The target is the UPF0102 protein SAMN05421666_0600 from Rhodobacterales.

Target sequence: MTQMLDFRNVPHASAATPAPARRDRGKRAYNSGLAAEERAVALYTAAGLRLLETRWRGKSGEIDLILADGEEVVFAEVKQARDHDAAIASLRPAQMRRIHVAGAEYLAHCPKGQLTDVRFDLAVVDGAGRCDILEGFFSHF

Starting minibinder sequence: VDPTLLELAQARNDEEERAALRRIWARAIALQPADLTDDDEALREERRELRNELWDRFIEAAWRRWERRAARQ

Predicted complex (target, then binder):
């Protein structure tokens, strides 16, 4: 329930750590949504983008990542999947609606509003933690 | 019928479709409540209904475009 496999050695939170991480149970828990998002953020920031929000919650839904690429705002959905084909096969119109509607809600508070250049990405993270960014995959303008 | 939806229906190619979708998207943003002091509930509901229609048509078209791109992957 906590993300207790901290990136730091944190004996403060548990004196009696359960079974050793060498059984990969901690890796699977760590690879829940948070770990996948962290992989995508690392890839984006290495490419020079600035992280604006994680798990931003609007009235119409939640956006996994919001980033800036210069003046362009990037809305990203993060999917854990075996590969691109599995990620694509799992997509539903509801996810596309959510990211676009919530993205529009976010932009209403930006200085340029509806004139802001935007991009809608899909980030795919596999079971080994590799992340591929499909830039503009949900963009339609 | 909202002019942006008519524009989408009349699009003849990918470039025109993208332009129409951009305008629908911008229109939907302009219809979001920016101020809670709007006292006319009927107008607020009408705006919400139009915004929802814009979103429905936008997502329908966007999904079809996405499927075409995904199939080429």
């Amino acid at each position: 329930m906590t993300q207790m496999l901290d990136f730091r050695n944190v004996p403060h939170a548990s004196a009696a750590t359960p079974a050793p991480a060498r059984r990969d149970r901690g890796k699977r828990a760590y690879n829940s949504g948070l770990a996948a998002e962290e992989r995508a953020v690392a890839l984006y920031t290495a490419a020079g983008l600035r992280l604006l929000e994680t798990r931003w919650r609007g009235k119409s839904g939640e956006i996994d990542l919001i980033l800036a690429d210069g003046e362009e705002v990037v809305f990203a959905e993060v999917k854990q999947a075996r590969d691109h084909d599995a990620a694509i096969a799992s997509l539903r119109p509801a996810q596309m609606r959510r990211i676009h509607v919530a993205g529009a809600e976010y932009l209403a508070h930006c200085p340029k509003g509806q004139l802001t250049d935007v991009r809608f990405d899909l980030a795919v993270v596999d079971g080994a933690g590799r992340c591929d960014i499909l830039e503009g995959f949900f963009s339609h303008f | 019928v909202d002019p942006t939806l008519l524009e989408l229906a009349q699009a003849r190619n990918d470039e025109e479709e993208r332009a129409a979708l951009r305008r629908i998207w911008a229109r939907a943003i302009a219809l979001q409540p920016a101020d809670l002091t709007d006292d006319d509930e009927a107008l607020r509901e009408e705006r919400r209904e139009l915004r929802n229609e814009l979103w429905d048509r936008f997502i329908e078209a966007a999904w079809r475009r996405w499927e075409r791109r995904a199939a080429r992957q």

All structures and effects described here come from computation, and none has been measured in an experiment.

What happens with tyrosine in place of Arg65, in the binder's third helix? Predicted binding is greatly reduced, so the starting sequence remains the working design. Both side chains lie against target His140. Elsewhere, binder Ile59 gains target Pro93, while binder Ala26 loses target Gln114. A rigid ring may fit poorly beside His140, but these modest changes do not explain so large a drop.

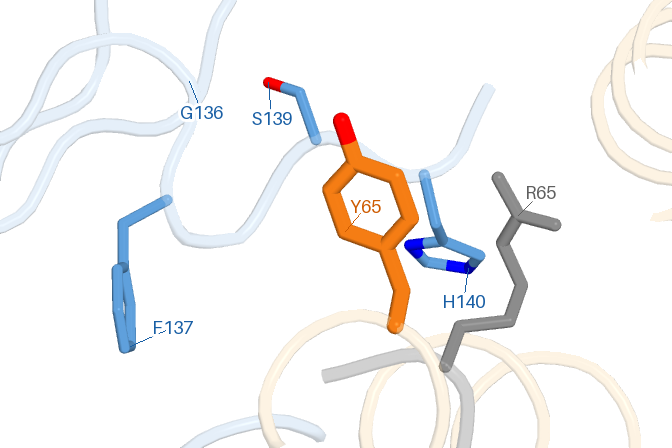
Tyrosine (orange) in place of binder Arg65 (gray), with target residues including Phe137, Ser139 and His140 in blue. Dashes in these pictures mark polar contacts in a single prediction; the text counts only contacts that most of the models share.

What about phenylalanine in place of the neighboring Trp66? The predicted effect is positive, and the substitution enters the working design. Phenylalanine keeps tryptophan's contacts with target Ile88, Met96 and Phe137 and adds Leu91, suggesting that the smaller ring fits this hydrophobic patch more comfortably. Binder Leu21 and Arg69 also settle against target Phe141 and Phe137, respectively.

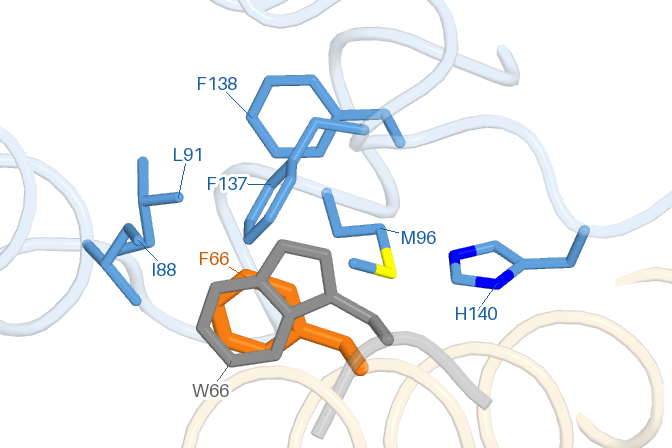
Phenylalanine in place of binder Trp66, with target Ile88, Leu91, Met96 and Phe137.

How does the binder fare with phenylalanine in place of Ile59, also in the third helix? This variant ranks worse and is set aside. Isoleucine touches Met96, Arg97 and His100 on a target helix, and the ring trades Met96 for Val101. Binder Trp55 also loses target His100, and binder Trp63 loses target Leu91. In these surroundings, the extra bulk may unsettle its neighbors.

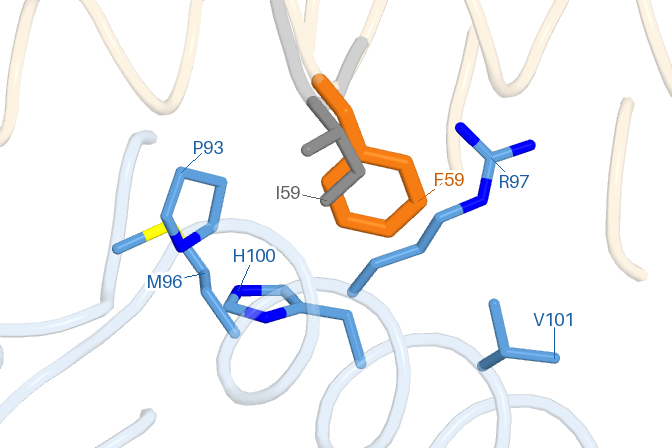
Phenylalanine in place of binder Ile59, with target Met96, Arg97, His100 and Val101.

What if phenylalanine in place of Ile59 comes with serine in place of Ala62 and arginine in place of Gln73? The combination is predicted to destabilize the complex strongly and is not kept. Ser62, a turn along the helix, stays against target His140 and adds a backbone hydrogen bond. The terminal Gln73 only grazed the target, whereas arginine hydrogen-bonds to target His84 and meets Ile88 and Phe137. Yet the losses seen with Phe59 alone recur, and binder Leu21 leaves target Phe141. New hydrogen bonds do not guarantee a better prediction, though the further drop cannot be assigned to one substitution.

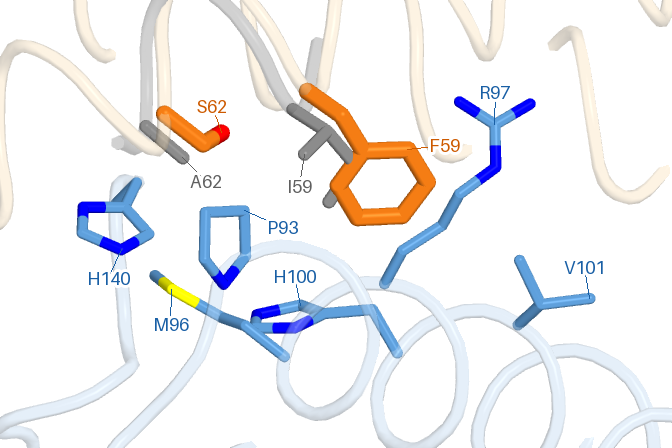
Phenylalanine and serine in place of binder Ile59 and Ala62, with target Met96, Arg97, His100 and His140.

What does leucine do in place of Trp55, in the same helix? The variant ranks far worse, and tryptophan stays. Its broad ring spans target His100, Val101 and Ala104, while leucine reaches only Val101. Binder Leu21 loses target Phe141 as well. Hydrophobic character alone seems insufficient here, probably because the side chain must cover successive turns of the target helix.

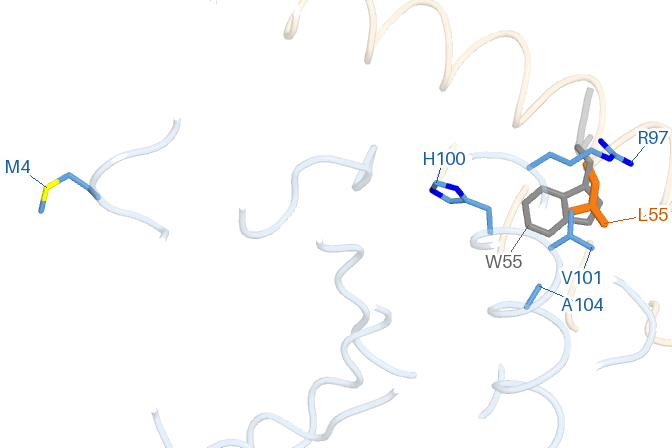
Leucine in place of binder Trp55, with target His100, Val101 and Ala104.

And proline in place of Asp38, in a binder loop? Predicted binding is essentially unchanged, and aspartate is retained. Neither residue makes a lasting contact with the target. Proline restricts the backbone and removes a charge, which this loop appears to tolerate without benefit.

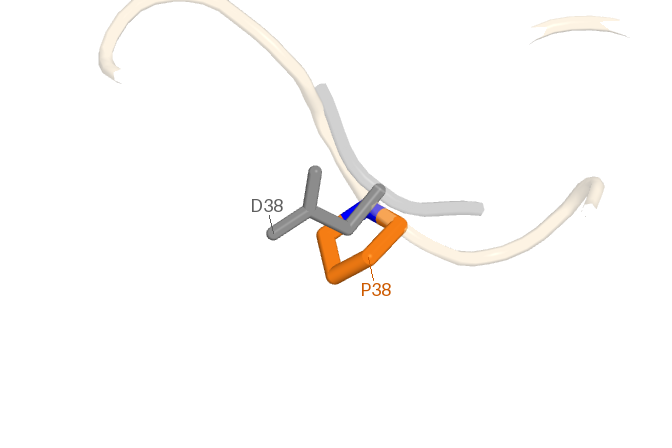
Proline in place of binder Asp38, with the old binder overlaid on the new pose and no target residue near enough to draw.

What follows from glutamate in place of Arg65? The predicted effect is about neutral, so the working design keeps arginine. Glutamate still rests against target His140, although binder Leu21 loses target Phe141. Since reversing the charge matters so little, tyrosine's poor showing more likely reflects its shape than the loss of a positive charge.

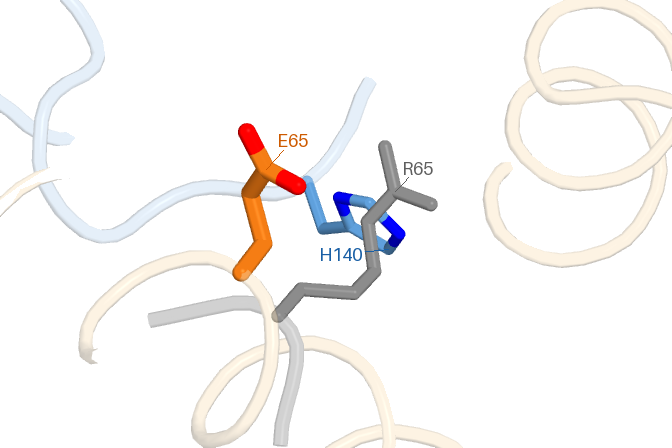
Glutamate in place of binder Arg65, beside target His140.

How does the complex respond to leucine in place of Trp63, in the third helix? This substitution is predicted to impair binding severely and is discarded. Tryptophan covers target Leu91, Arg92, Pro93 and Met96. With leucine, the binder cannot be placed reliably on the target, so there are no new contacts to interpret. The large ring plausibly helps anchor the helix.

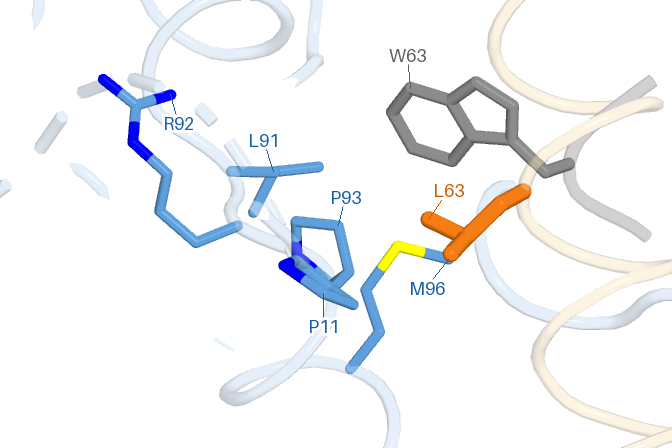
Leucine in place of binder Trp63, with target Leu91, Arg92, Pro93 and Met96.

What comes of aspartate in place of Glu45, earlier in that helix? The variant ranks about the same and is not adopted. The side chain shortens and keeps its charge, and neither version engages the target consistently, which probably explains the indifference.

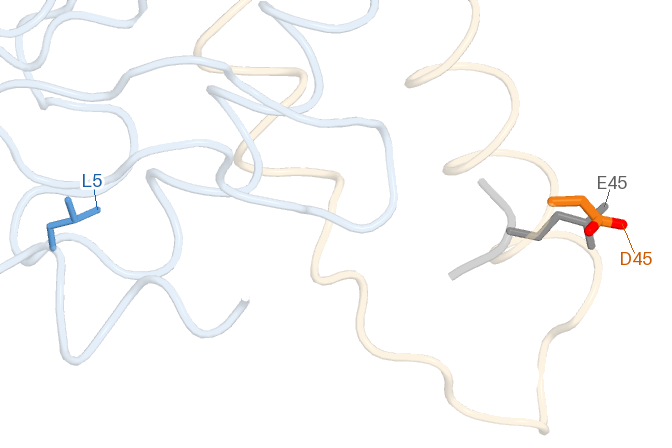
Aspartate in place of binder Glu45, with target Leu5.

What about serine in place of Ala26, isoleucine in place of Phe66 and valine in place of Gln73, all together? Their predicted effect is negative, and none is carried forward. In the second helix, Ser26 only brushes target Gln114, where alanine sat snugly. Ile66 keeps target Met96 and Phe137 and gains His140, but gives up Ile88 and Leu91. Val73 remains at the fringe, and binder Leu21 loses target Phe141. Poorer coverage of the hydrophobic patch without the ring is a plausible cause, though this variant does not isolate it.

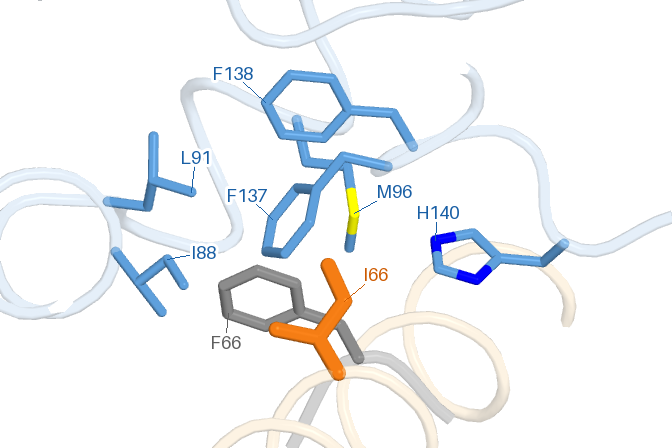
Isoleucine in place of binder Phe66, with target Ile88, Leu91, Met96, Phe137 and His140.

Where does valine in place of Leu31 leave the design? Predicted binding is much the same, and leucine stays. Although the binder's second helix contributes to the interface, neither residue at this position holds a contact with the target, so there is apparently little to gain or lose.

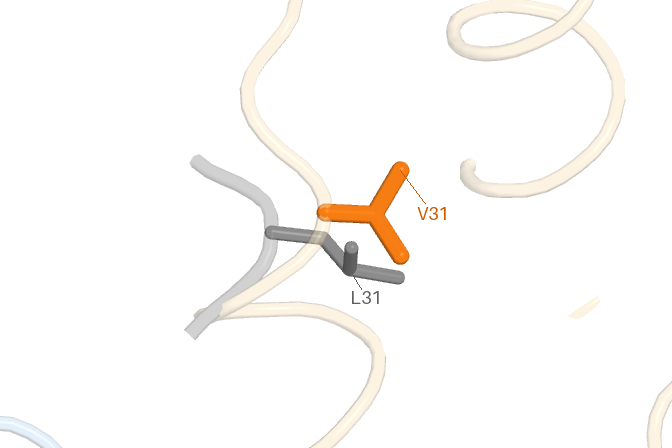
Valine in place of binder Leu31, with no target residue close enough to show.

What is the effect of glutamine in place of Ile29, on the same helix? It is predicted neither to stabilize nor to destabilize the complex appreciably, and it is not kept. Isoleucine touches target Ala104 and Gln114, and glutamine retains only Ala104. Meanwhile, binder Trp25 gains a hydrogen bond to the backbone of target His100, and binder Ala26 forms a backbone hydrogen bond with target Gln114. The gains and the loss may cancel.

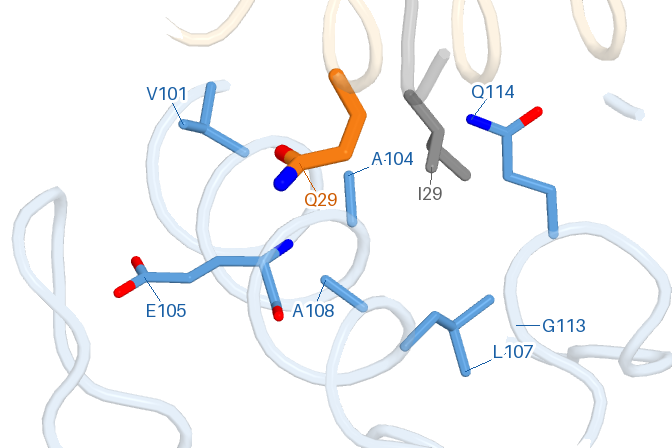
Glutamine in place of binder Ile29, with target Val101, Ala104 and Gln114.

What happens with alanine in place of Arg18, also in the second helix? The variant ranks roughly level with the working design, which stays as it is. Arginine lies against target His140 and Phe141. Alanine keeps only Phe141, and binder Leu21 loses its own contact with that ring. Despite its place in the interface, the long charged side chain seems to contribute little.

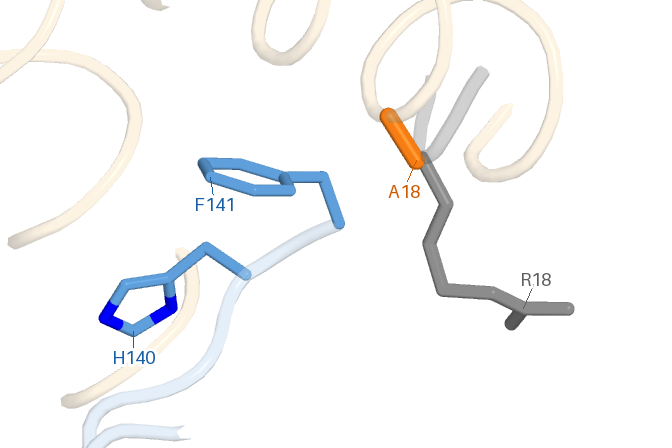
Alanine in place of binder Arg18, with target His140 and Phe141.

How about tyrosine in place of Glu45? Predicted binding is effectively unchanged, and glutamate remains. Like both acidic residues at this position, the aromatic ring finds no steady partner on the target, so its different chemistry appears not to matter.

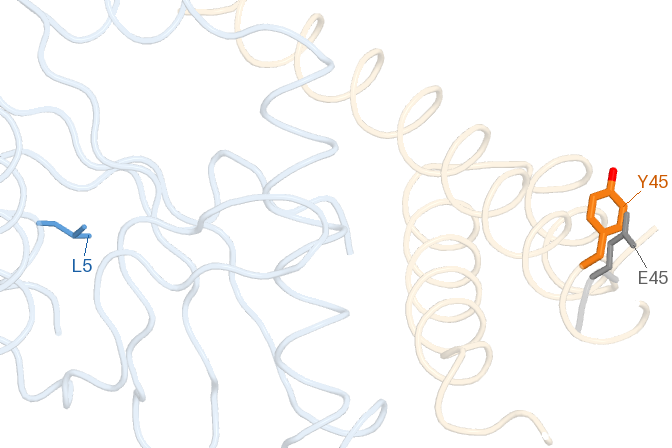
Tyrosine in place of binder Glu45, with target Leu5.

What if the third helix carries aspartate in place of Asn52, leucine in place of Phe58 and phenylalanine in place of Ile59? Predicted binding is improved, and all three join the working design. Asn52 hardly reached target Arg97, whereas the negatively charged aspartate forms a salt bridge with it. Leu58 only skims target His100 and Phe141, which the old ring pressed against. Phe59 keeps isoleucine's partners, target Met96, Arg97 and His100, while binder Trp63 loses target Leu91 and Arg92.

Recall that Phe59 alone lost target Met96 and ranked worse. Perhaps a smaller neighbor at position 58 makes room for the ring, or perhaps the salt bridge outweighs its cost. The credit belongs to the combination.

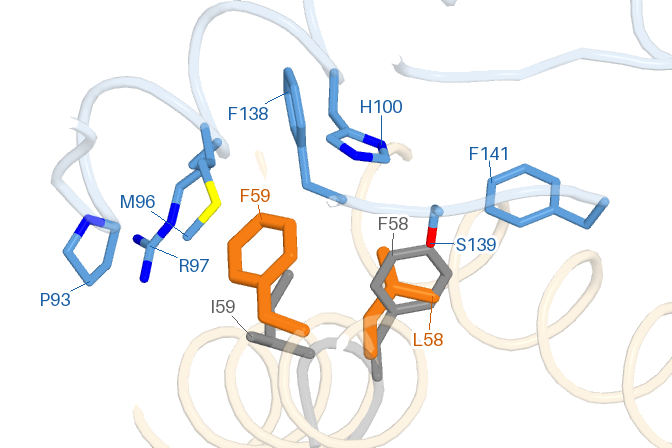
Leucine and phenylalanine in place of binder Phe58 and Ile59, with the old binder overlaid on the new pose beside target Met96, Arg97, His100 and Phe141.

In this setting, what does serine do in place of Arg65? It is predicted to stabilize the complex and is carried forward. Arginine by now makes only glancing contact with target His140, while serine sits against it and forms a hydrogen bond. The pose shifts, so that binder Asp14 also hydrogen-bonds to that histidine, and binder Glu17 and Leu21 come to touch it. A small polar side chain may let both helices close around His140. That would fit the lack of benefit from the larger glutamate and tyrosine, although those were tried in earlier designs.

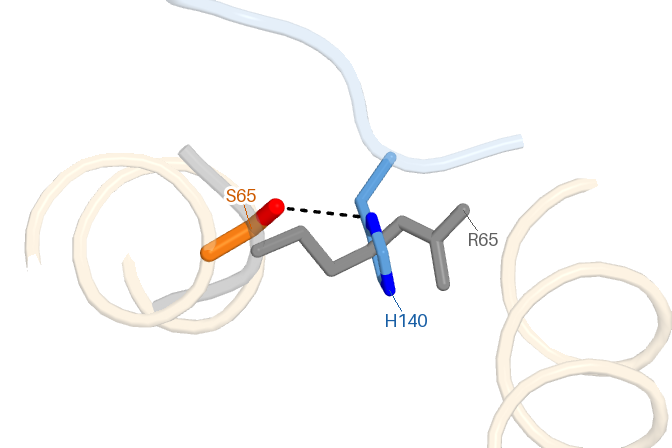
Serine in place of binder Arg65, beside target His140.

And histidine in place of Arg22, in the second helix? Predicted binding is reduced, so arginine stays. It hydrogen-bonds to the backbone of target Gln114 and Thr116 and leans on Phe141. Histidine keeps Gln114 and Phe141 and adds target Leu115, but loses the bond to Thr116. Binder Glu17 also parts from target His140. Arginine's reach and multiple hydrogen-bond donors probably suit this target loop better.

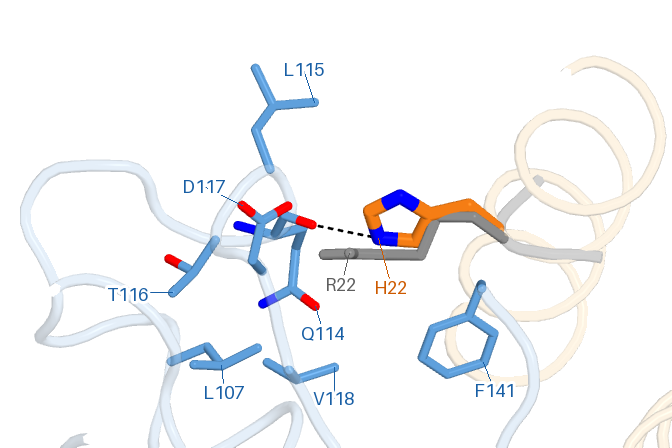
Histidine in place of binder Arg22, with target Gln114, Leu115, Thr116 and Phe141.

The best design overall therefore carries aspartate in place of Asn52, leucine in place of Phe58, phenylalanine in place of both Ile59 and Trp66, and serine in place of Arg65. It ranks far better than the start, and its interface is predicted with confidence.

Final sequence: VDPTLLELAQARNDEEERAALRRIWARAIALQPADLTDDDEALREERRELRDELWDRLFEAAWRSFERRAARQ

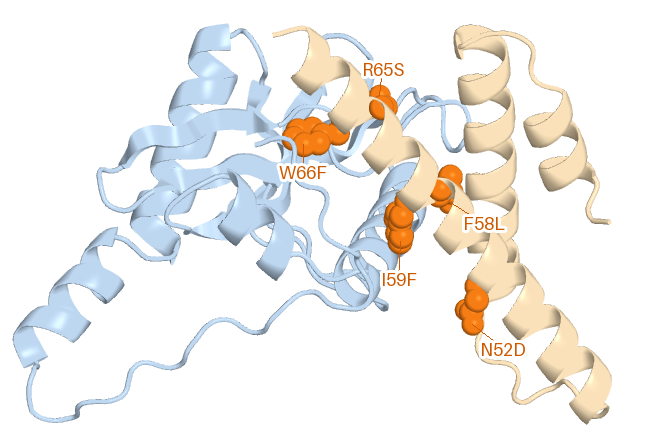
The whole final complex, with the target in pale blue, the binder in pale orange and the side chains that differ from the start as orange spheres.

What, then, does this target want from a binder? The predictions favor an aromatic face on the third helix. In the final model, Trp55 covers target Arg97, His100 and Val101, Trp63 meets target Phe7, Ile88 and Phe137, and Phe66 meets target Ile88, Leu134 and Phe137. Phenylalanine at binder position 59 is favored only in the company of Leu58 and Asp52, the latter paired with target Arg97. On the second helix, Trp25 lies among target Ala104, Leu107, Val118, Phe120 and Phe141 and looks central, though no variant tests it.

Around this core, the predictions favor a small hydrogen-bonding side chain at binder position 65, facing target His140, and arginine at 22 to reach the backbone of the target's loop. They disfavor shrinking Trp55 or Trp63 to leucine, tyrosine at 65, histidine at 22 and phenylalanine at 59 on its own, and, less certainly, giving up the ring at 66. The substitutions tried at binder positions 18, 29, 31, 38 and 45 make little predicted difference.